# Side-chain changes in a minibinder for a CRISPR-associated protein

The target was a CRISPR-associated protein from Methanosarcinaceae, or possibly one domain of it: MKYWLAFIGSSPFAVINTIWAACREESYVPEHVKFLTNRELKEEWKDTIGNWVPTLLEKYGVIDPLYSTENIVETDFQMIHNKYRSLLSEIGENDEVAVDITPGRKYMSAISMEVGLEMGVDHVYYMHLSDNRYQNSPYPLIPKHRHALIDMKKEFYDNTSVGEDE

The binder began as this 65-residue sequence: SKRKEMKKLLKKDFKDFYKKYYGIDLSDELLSEMADDQLDYYKNEDGEPNDESYFNVREFESMMQ

Backbone model:
Amino acid sequence: MKYWLAFIGSSPFAVINTIWAACREESYVPEHVKFLTNRELKEEWKDTIGNWVPTLLEKYGVIDPLYSTENIVETDFQMIHNKYRSLLSEIGENDEVAVDITPGRKYMSAISMEVGLEMGVDHVYYMHLSDNRYQNSPYPLIPKHRHALIDMKKEFYDNTSVGEDE
Amino acid sequence: SKRKEMKKLLKKDFKDFYKKYYGIDLSDELLSEMADDQLDYYKNEDGEPNDESYFNVREFESMMQ
């Protein structure tokens, strides 16, 4: 089974666009999406993400995509770290896992990257947006040259494949 | 023209999206700039928009239905 783990920050497009790019550009189509969210996030953004993400995954061929959220206390860094690790440890060794470091505060991305790499996740995605006009646009309305999906694990930590491609 | 039709579609998609999800009425000037940016990227060799210049319209429309 393919999993996706990310925080939900103040920008719902940081969340959904990265998943969308992974589906389109990398053929990584998650079947189970888990989000960590604080209690202060606007309820309408929670509903938008909860409706859009399963719909997107169904359009990419997933039957009955699994979607869940976990509440965090934004200032309780130890709780956040422990919960992130716990969620990753529940995923079986034969399953695939992508972590997304695009959404959330800087410390959340740091936890995601550190714990994800330590626990051997398959992908660490980051969506770079080079034009702020599109910061609140859905992925299909952003021209390809204005964004880049980067798999941080593949680009910076799995250097063996780069040496073998010489 | 094909570009003119595609630009109209793109401007409508941007306009409708921002109104629905942010309650914001984007200016016609900004809508035109965003649409032109997309169309200027997806062109054939003679500089005319090709069928790929708005290859995601159908996916976006499907999501919005």

The site on the target combined helical residues, including Phe13, Trp20, Arg24, Trp52 and Tyr60, with a stretch of loops and helix from Asp131 to Arg146. All structures and binding outcomes described here were computed, not measured. Each variant was compared with the template, the best design up to that point. The first template, the starting design, could not be placed reliably on the target.

## Tyr42 to Ile and Glu59 to Trp

With Tyr42 to Ile in a loop and Glu59 to Trp in helix 3, predicted affinity fell. Neither template nor variant had a dependable pose, so contacts could not explain the decline. The changes were dropped.

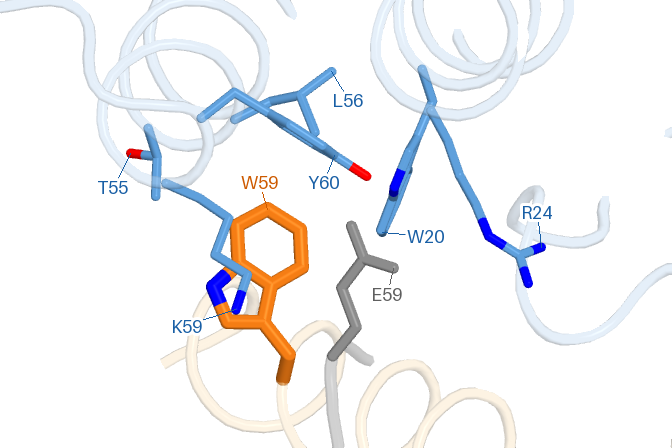
Glu59 to Trp near target Trp20, Arg24 and Tyr60, with the old side chain gray, the new one orange and target residues blue. Each close-up shows one of several predicted models, with close polar atoms joined by dashes; the text goes by what most predictions agree on, which may be fewer bonds.

## Leu30 to Lys and Met34 to Phe

Leu30 to Lys and Met34 to Phe, both in helix 2, appeared to help predicted binding greatly. The binder now had a defined pose, with its Phe34 ring against target Arg133 and Tyr134. Lys30 made no lasting contact, though replacing a hydrophobic side chain with a charged one can favor a particular fold or orientation. This comparison could not apportion the credit, and both changes entered the template.

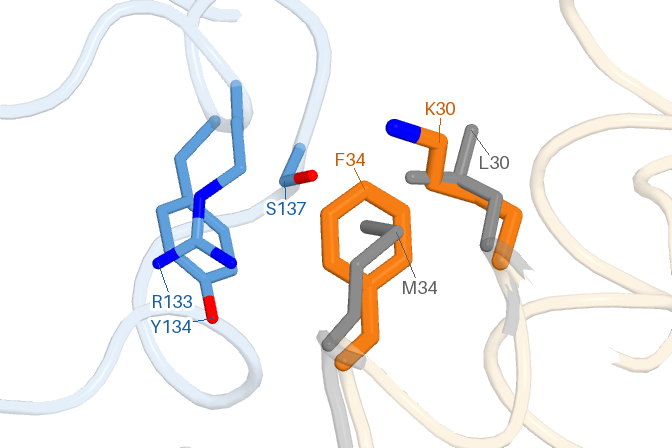
Met34 to Phe and Leu30 to Lys, with target Arg133, Tyr134 and Ser137.

## Tyr41 to Phe and Glu52 to Asn

For Tyr41 to Phe in helix 2 and Glu52 to Asn in helix 3, the result was a sharp deterioration in predicted binding. Binder Tyr41 had rested on target Lys144 and His145, while Glu52 had grazed target Arg24. The variant, lacking a hydroxyl and a negative charge, had no reliable pose and was discarded. Either change could have been responsible.

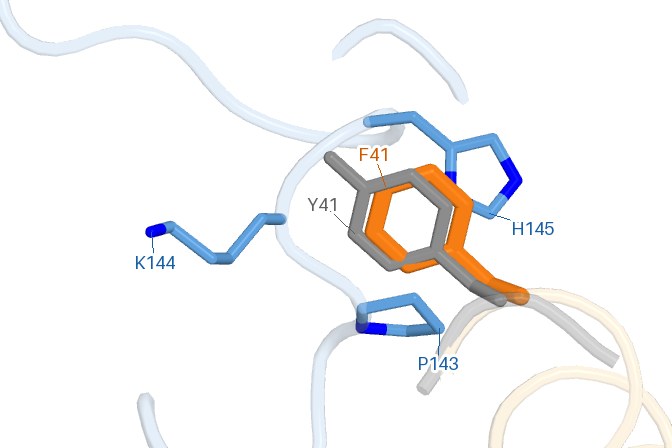
Tyr41 to Phe beside target Pro143, Lys144 and His145.

## Glu52 to Asp

With Glu52 to Asp, predicted affinity fell steeply, and the template was retained. The shorter acid lost its marginal contact with target Arg24, and binder Asp13 left target Leu141. Since the charge was unchanged, glutamate's reach or greater preference for helices may have mattered; the contacts alone hardly explained so large a loss.

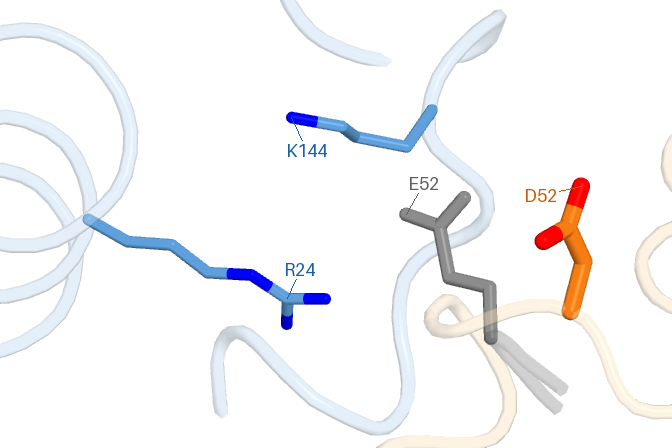
Glu52 to Asp with target Arg24 and Lys144.

## Glu59 to Asp

Shortening Glu59 to Asp seemed to hurt modelled binding badly. Glutamate had packed against target Trp20, hydrogen-bonded to Trp20 and Tyr60, and formed a salt bridge with Arg24. Aspartate kept the bridge and touched target Pro140 but lost the aromatic partners, while several helix 1 contacts also disappeared. Charge apparently did not suffice without the length to reach those hydrogen-bond donors. Glu59 stayed.

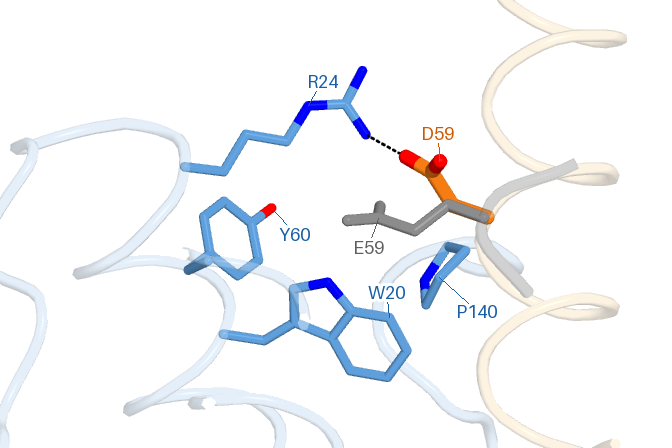
Glu59 to Asp among target Trp20, Arg24, Tyr60 and Pro140.

## Tyr21 to Ile

The outcome of Tyr21 to Ile, in helix 1, was improved predicted binding. Tyrosine had packed against target Phe13, Thr48 and Trp52 and hydrogen-bonded to Trp52. Isoleucine kept only the packing with Phe13 and Trp52, and binder Asp13 and Gln38 lost contact with target Leu141. A compact nonpolar group may have suited this aromatic patch better, although the lost contacts did not themselves explain the gain. This variant became the template.

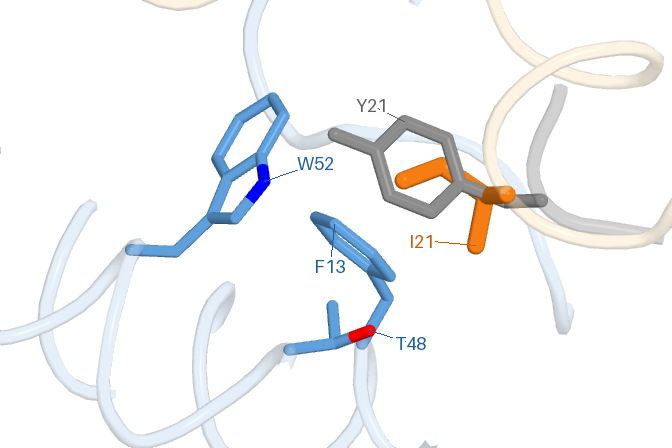
Tyr21 to Ile against target Phe13, Thr48 and Trp52.

## Asn56 to Asp

With Asn56 to Asp in helix 3, computed affinity dropped markedly. A hydrogen bond to target Arg24 became a salt bridge, and packing on target Pro140 persisted, although binder Glu59 lost its own contact with that proline. A new carboxylate so near Glu59 may have brought repulsion or been costly to shield from water. The neutral amide was kept.

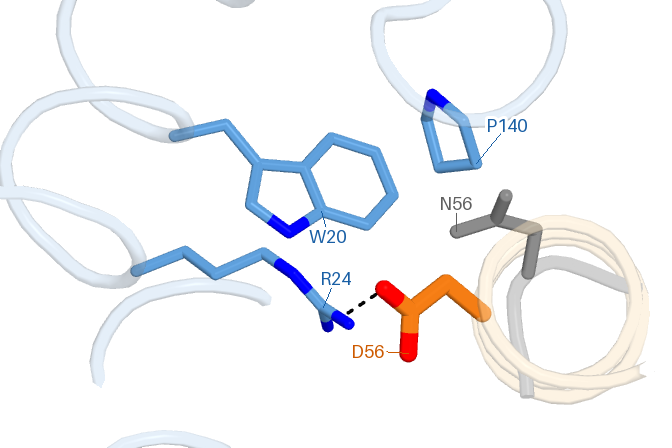
Asn56 to Asp with target Trp20, Arg24 and Pro140.

## Leu10 to Thr

Leu10 to Thr, in helix 1, appeared very harmful to predicted binding and was rejected. Leucine had only brushed target Leu141, yet the variant lacked a dependable pose. Threonine is more polar and less suited to helices, so the damage may have lain in the binder's own structure.

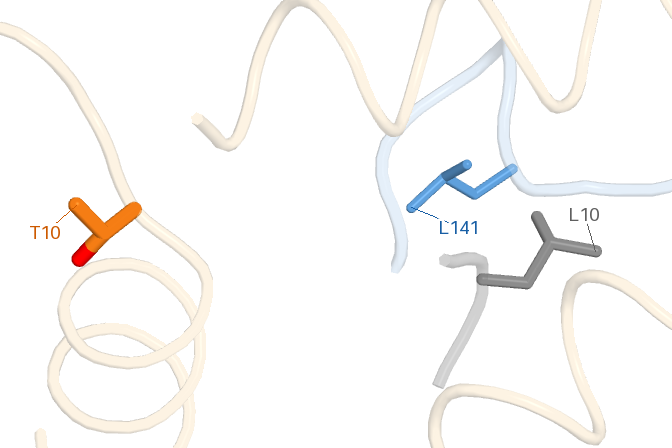
Leu10 to Thr near target Leu141, with the variant laid onto the earlier design's pose.

## Phe17 to Tyr and Tyr22 to Phe

For Phe17 to Tyr and Tyr22 to Phe, both in helix 1, the prediction was much poorer binding. Phe17 had packed among target Phe13, Trp52, Ser137 and Pro138, whereas Tyr17 held no stable contact. Tyr22 had hydrogen-bonded to the backbone of target Asn136, whereas Phe22 lay against target Phe13 and Trp52. Binder Gln38 also lost its bond to target Pro140. Adding one hydroxyl and removing another seemed to shift the helix, and neither change was kept.

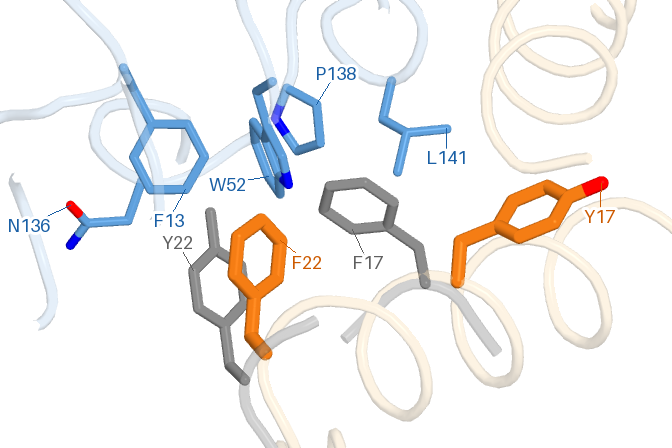
Phe17 to Tyr and Tyr22 to Phe with target Phe13, Trp52 and Asn136, the old binder laid onto the new pose.

## Tyr18 to Val and Phe55 to Val

With Tyr18 to Val in helix 1 and Phe55 to Val in helix 3, predicted affinity fell far below the template's. Tyr18 had packed on target Asn136 and hydrogen-bonded to Ser137, and Phe55 had lain against target Arg24. Valine offers neither a ring's reach nor a hydroxyl, which may explain why no reliable pose emerged. The pair was discarded without their effects being separated.

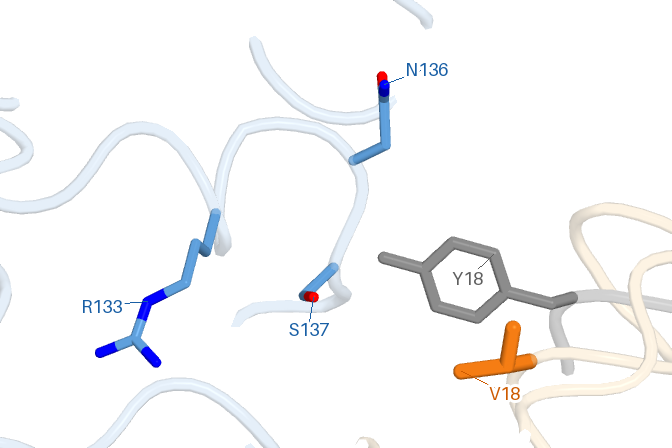
Tyr18 to Val beside target Arg133, Asn136 and Ser137.

## Gln38 to Ile

Gln38 to Ile, in helix 2, seemed to matter little for predicted binding. A hydrogen bond to the backbone of target Pro140 gave way to packing on target Leu141 and Pro143. Nonpolar contact plausibly compensated for the lost bond, and the template stood.

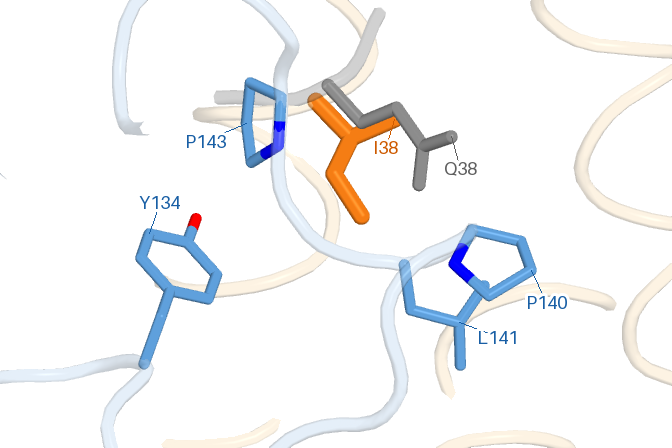
Gln38 to Ile with target Pro140, Leu141 and Pro143.

## Met63 to Ile

The result of Met63 to Ile, in helix 3, was that modelled binding held steady. Isoleucine preserved packing on target Trp20, Trp52, Leu56 and Lys59, losing only Thr55. This largely hydrophobic patch appeared to accept either shape. Met63 was retained.

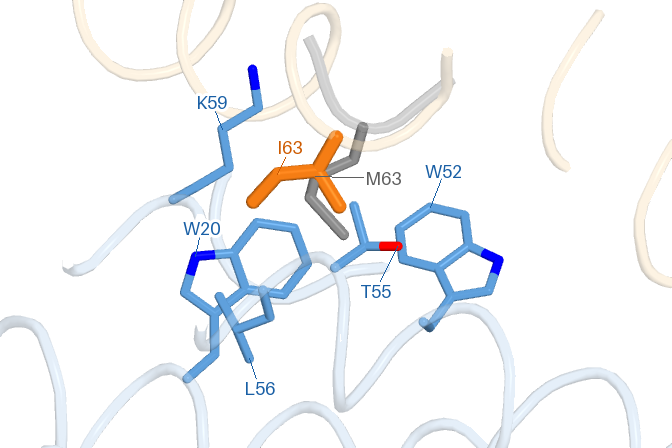
Met63 to Ile among target Trp20, Trp52, Thr55, Leu56 and Lys59.

## Phe34 to Met

With Phe34 returned to Met, predicted affinity stayed about where it was. Methionine also packed on target Arg133 and Tyr134, adding a backbone hydrogen bond to the latter, and binder Phe14 and Tyr18 gained contacts with the same loop. Phe34 remained, but its ring was dispensable in this template. That hinted at a role for Lys30 in the earlier gain, although Lys30 was never tested alone.

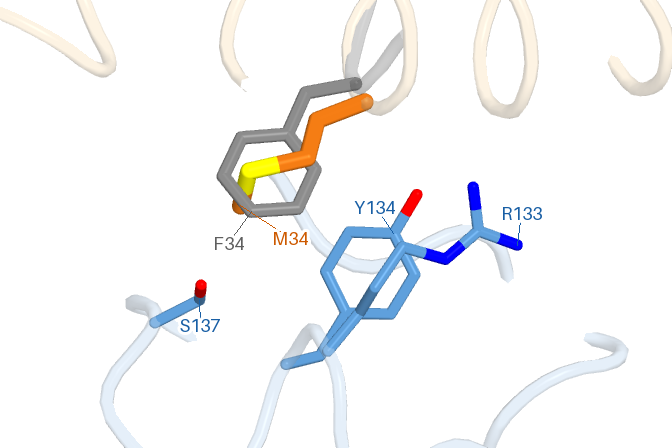
Phe34 to Met beside target Arg133, Tyr134 and Ser137.

## Tyr18 to Leu and Asp37 to Asn

Tyr18 to Leu and Asp37 to Asn together appeared to weaken predicted binding severely. In helix 2, Asp37 had formed salt bridges with target Arg133 and Arg146 and a hydrogen bond with Tyr134, while lying near the like-charged Asp131. The variant lacked that charge and the Tyr18 hydroxyl that had bonded to target Ser137, and it could not be placed reliably. Either loss might have mattered, and both changes were dropped.

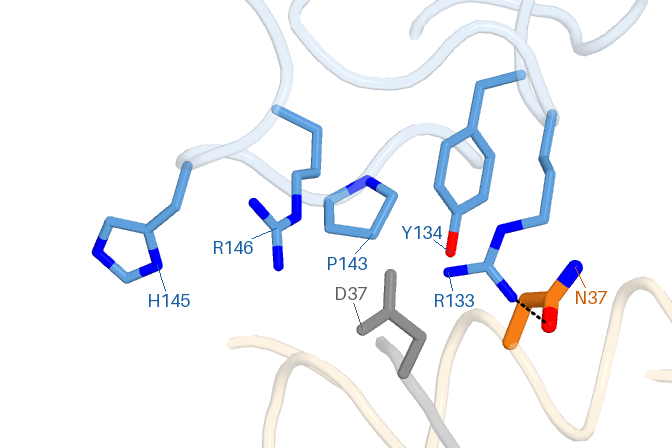
Asp37 to Asn with target Arg133, Tyr134 and Arg146.

## Leu10 to Met and Glu59 to Tyr

For Leu10 to Met with Glu59 to Tyr, predicted binding deteriorated greatly. Met10 made no persistent contact. Tyr59 packed on target Trp20 and Tyr60 but lacked glutamate's hydrogen bonds and its salt bridge to Arg24. Elsewhere, binder Phe14 and Gln38 gained contacts while Tyr41 left target Pro143. Both positions had already proved sensitive, so the cost may have been shared. The template stood.

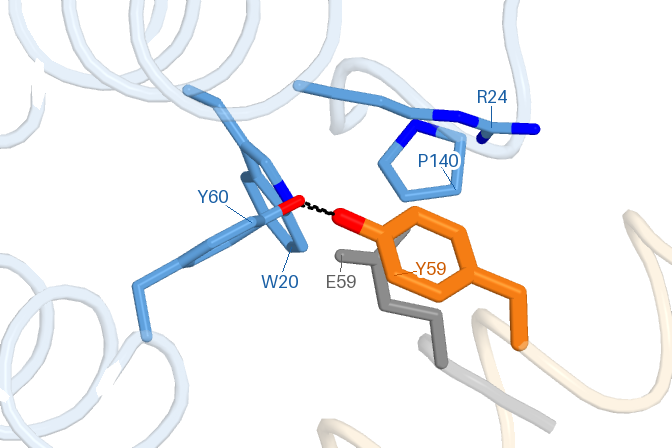
Glu59 to Tyr among target Trp20, Arg24, Tyr60 and Pro140.

## Asp13 to Tyr and Phe14 to Tyr

With Asp13 to Tyr and Phe14 to Tyr in helix 1, computed affinity was essentially unchanged. Binder position 13 still only skirted target Leu141, while Tyr14 kept its packing on that leucine and added a hydrogen bond to its backbone. Binder Gln38 gained contact with Leu141, and Met63 left target Lys59. These small exchanges brought no evident benefit, and the pair was not adopted.

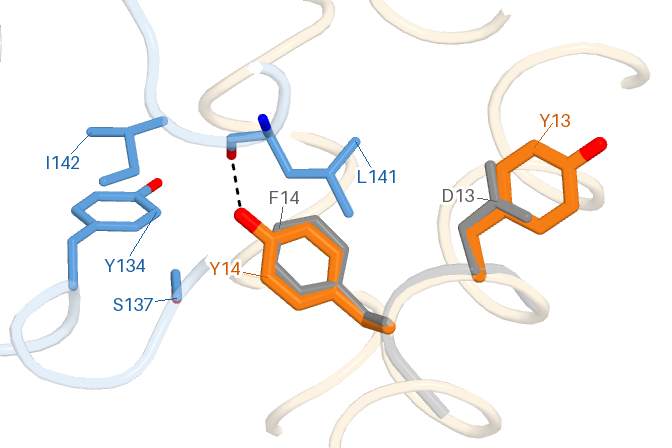
Phe14 to Tyr and Asp13 to Tyr near target Tyr134, Leu141 and Ile142.

## Phe14 to Tyr and Glu59 to Tyr

Phe14 to Tyr combined with Glu59 to Tyr seemed to hurt predicted binding, and was set aside. Tyr14 behaved as before. Tyr59 now hydrogen-bonded to target Trp20 and Tyr60 but merely packed against Arg24, and binder Gln38 and Tyr41 lost contacts. Because Tyr14 had been tolerated in the preceding variant, losing the glutamate and its salt bridge was the likelier cause.

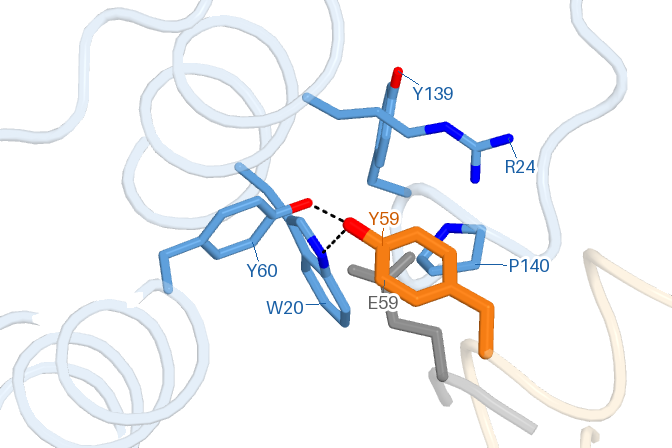
Glu59 to Tyr with target Trp20, Arg24, Tyr60 and Pro140.

## Asp37 to Ser

The outcome of Asp37 to Ser was little change in predicted binding, so Asp37 stayed. Serine kept the hydrogen bond to target Tyr134 but gave up the salt bridges to Arg133 and Arg146. Relief from repulsion by target Asp131, or new packing of binder Gln38 on target Leu141, may have offset them. The charge's dispensability pointed toward Tyr18 in the earlier loss involving Asn37, though asparagine need not behave like serine.

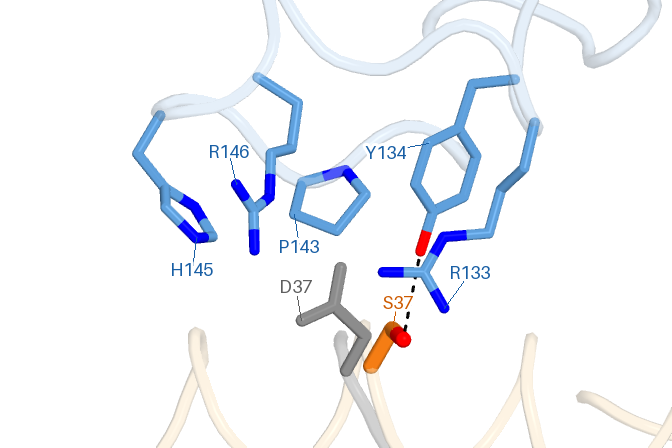
Asp37 to Ser with target Arg133, Tyr134 and Arg146.

## Asp40 to Asn

With Asp40 to Asn in helix 2, predicted affinity stayed roughly level. Neither side chain engaged the target consistently, which probably explained the tolerance. Binder Asp37, Gln38 and Ser62 picked up packing contacts without apparent benefit, and the change was not kept.

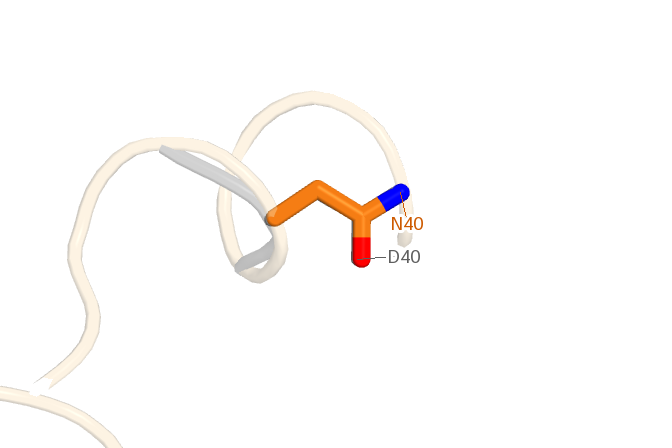
Asp40 to Asn, with no target residue close enough to be drawn.

## The resulting design

The best design overall carried Tyr21 to Ile, Leu30 to Lys and Met34 to Phe. It had a confidently modelled interface and was predicted to bind far better than the starting design.

Its sequence was: SKRKEMKKLLKKDFKDFYKKIYGIDLSDEKLSEFADDQLDYYKNEDGEPNDESYFNVREFESMMQ

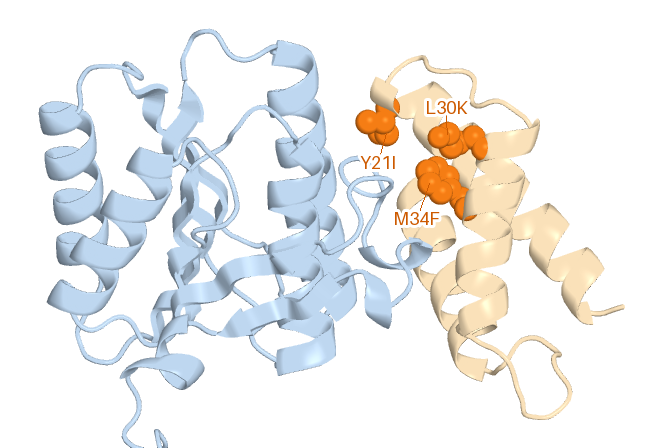
The whole final complex, with the target pale blue, the binder pale orange and side chains that differ from the start as orange spheres.

## What the predictions favored

In helix 1, the predictions favored nonpolar Phe17 and compact Ile21 against target Phe13 and Trp52, with Tyr18 and Tyr22 hydrogen-bonding to the target's Asn136–Ser137 loop. The evidence for positions 17, 18 and 22 came only from paired changes. Either Phe or Tyr at position 14 could cover target Leu141.

Helix 2 was more permissive. It accepted Phe or Met at position 34 against target Arg133 and Tyr134, Asp or Ser at 37 to bond with Tyr134, and Gln or Ile at 38. Binder Tyr41 and the adjoining Tyr42 lay along target Pro143 to His145.

In helix 3, the predictions favored glutamate at 59, with the length and charge to engage target Trp20, Tyr60 and Arg24 together, and neutral Asn56 beside it. Binder Phe55, Phe60 and Met64 added packing, and position 63 took either Met or Ile.

The predictions argued against shortening binder Glu52 or Glu59, placing an aromatic ring at 59, or adding a charge at 56. They also cautioned against replacing residues merely because they had little contact with the target: Leu10 and Glu52 were both sensitive, and Lys30 may have mattered as well.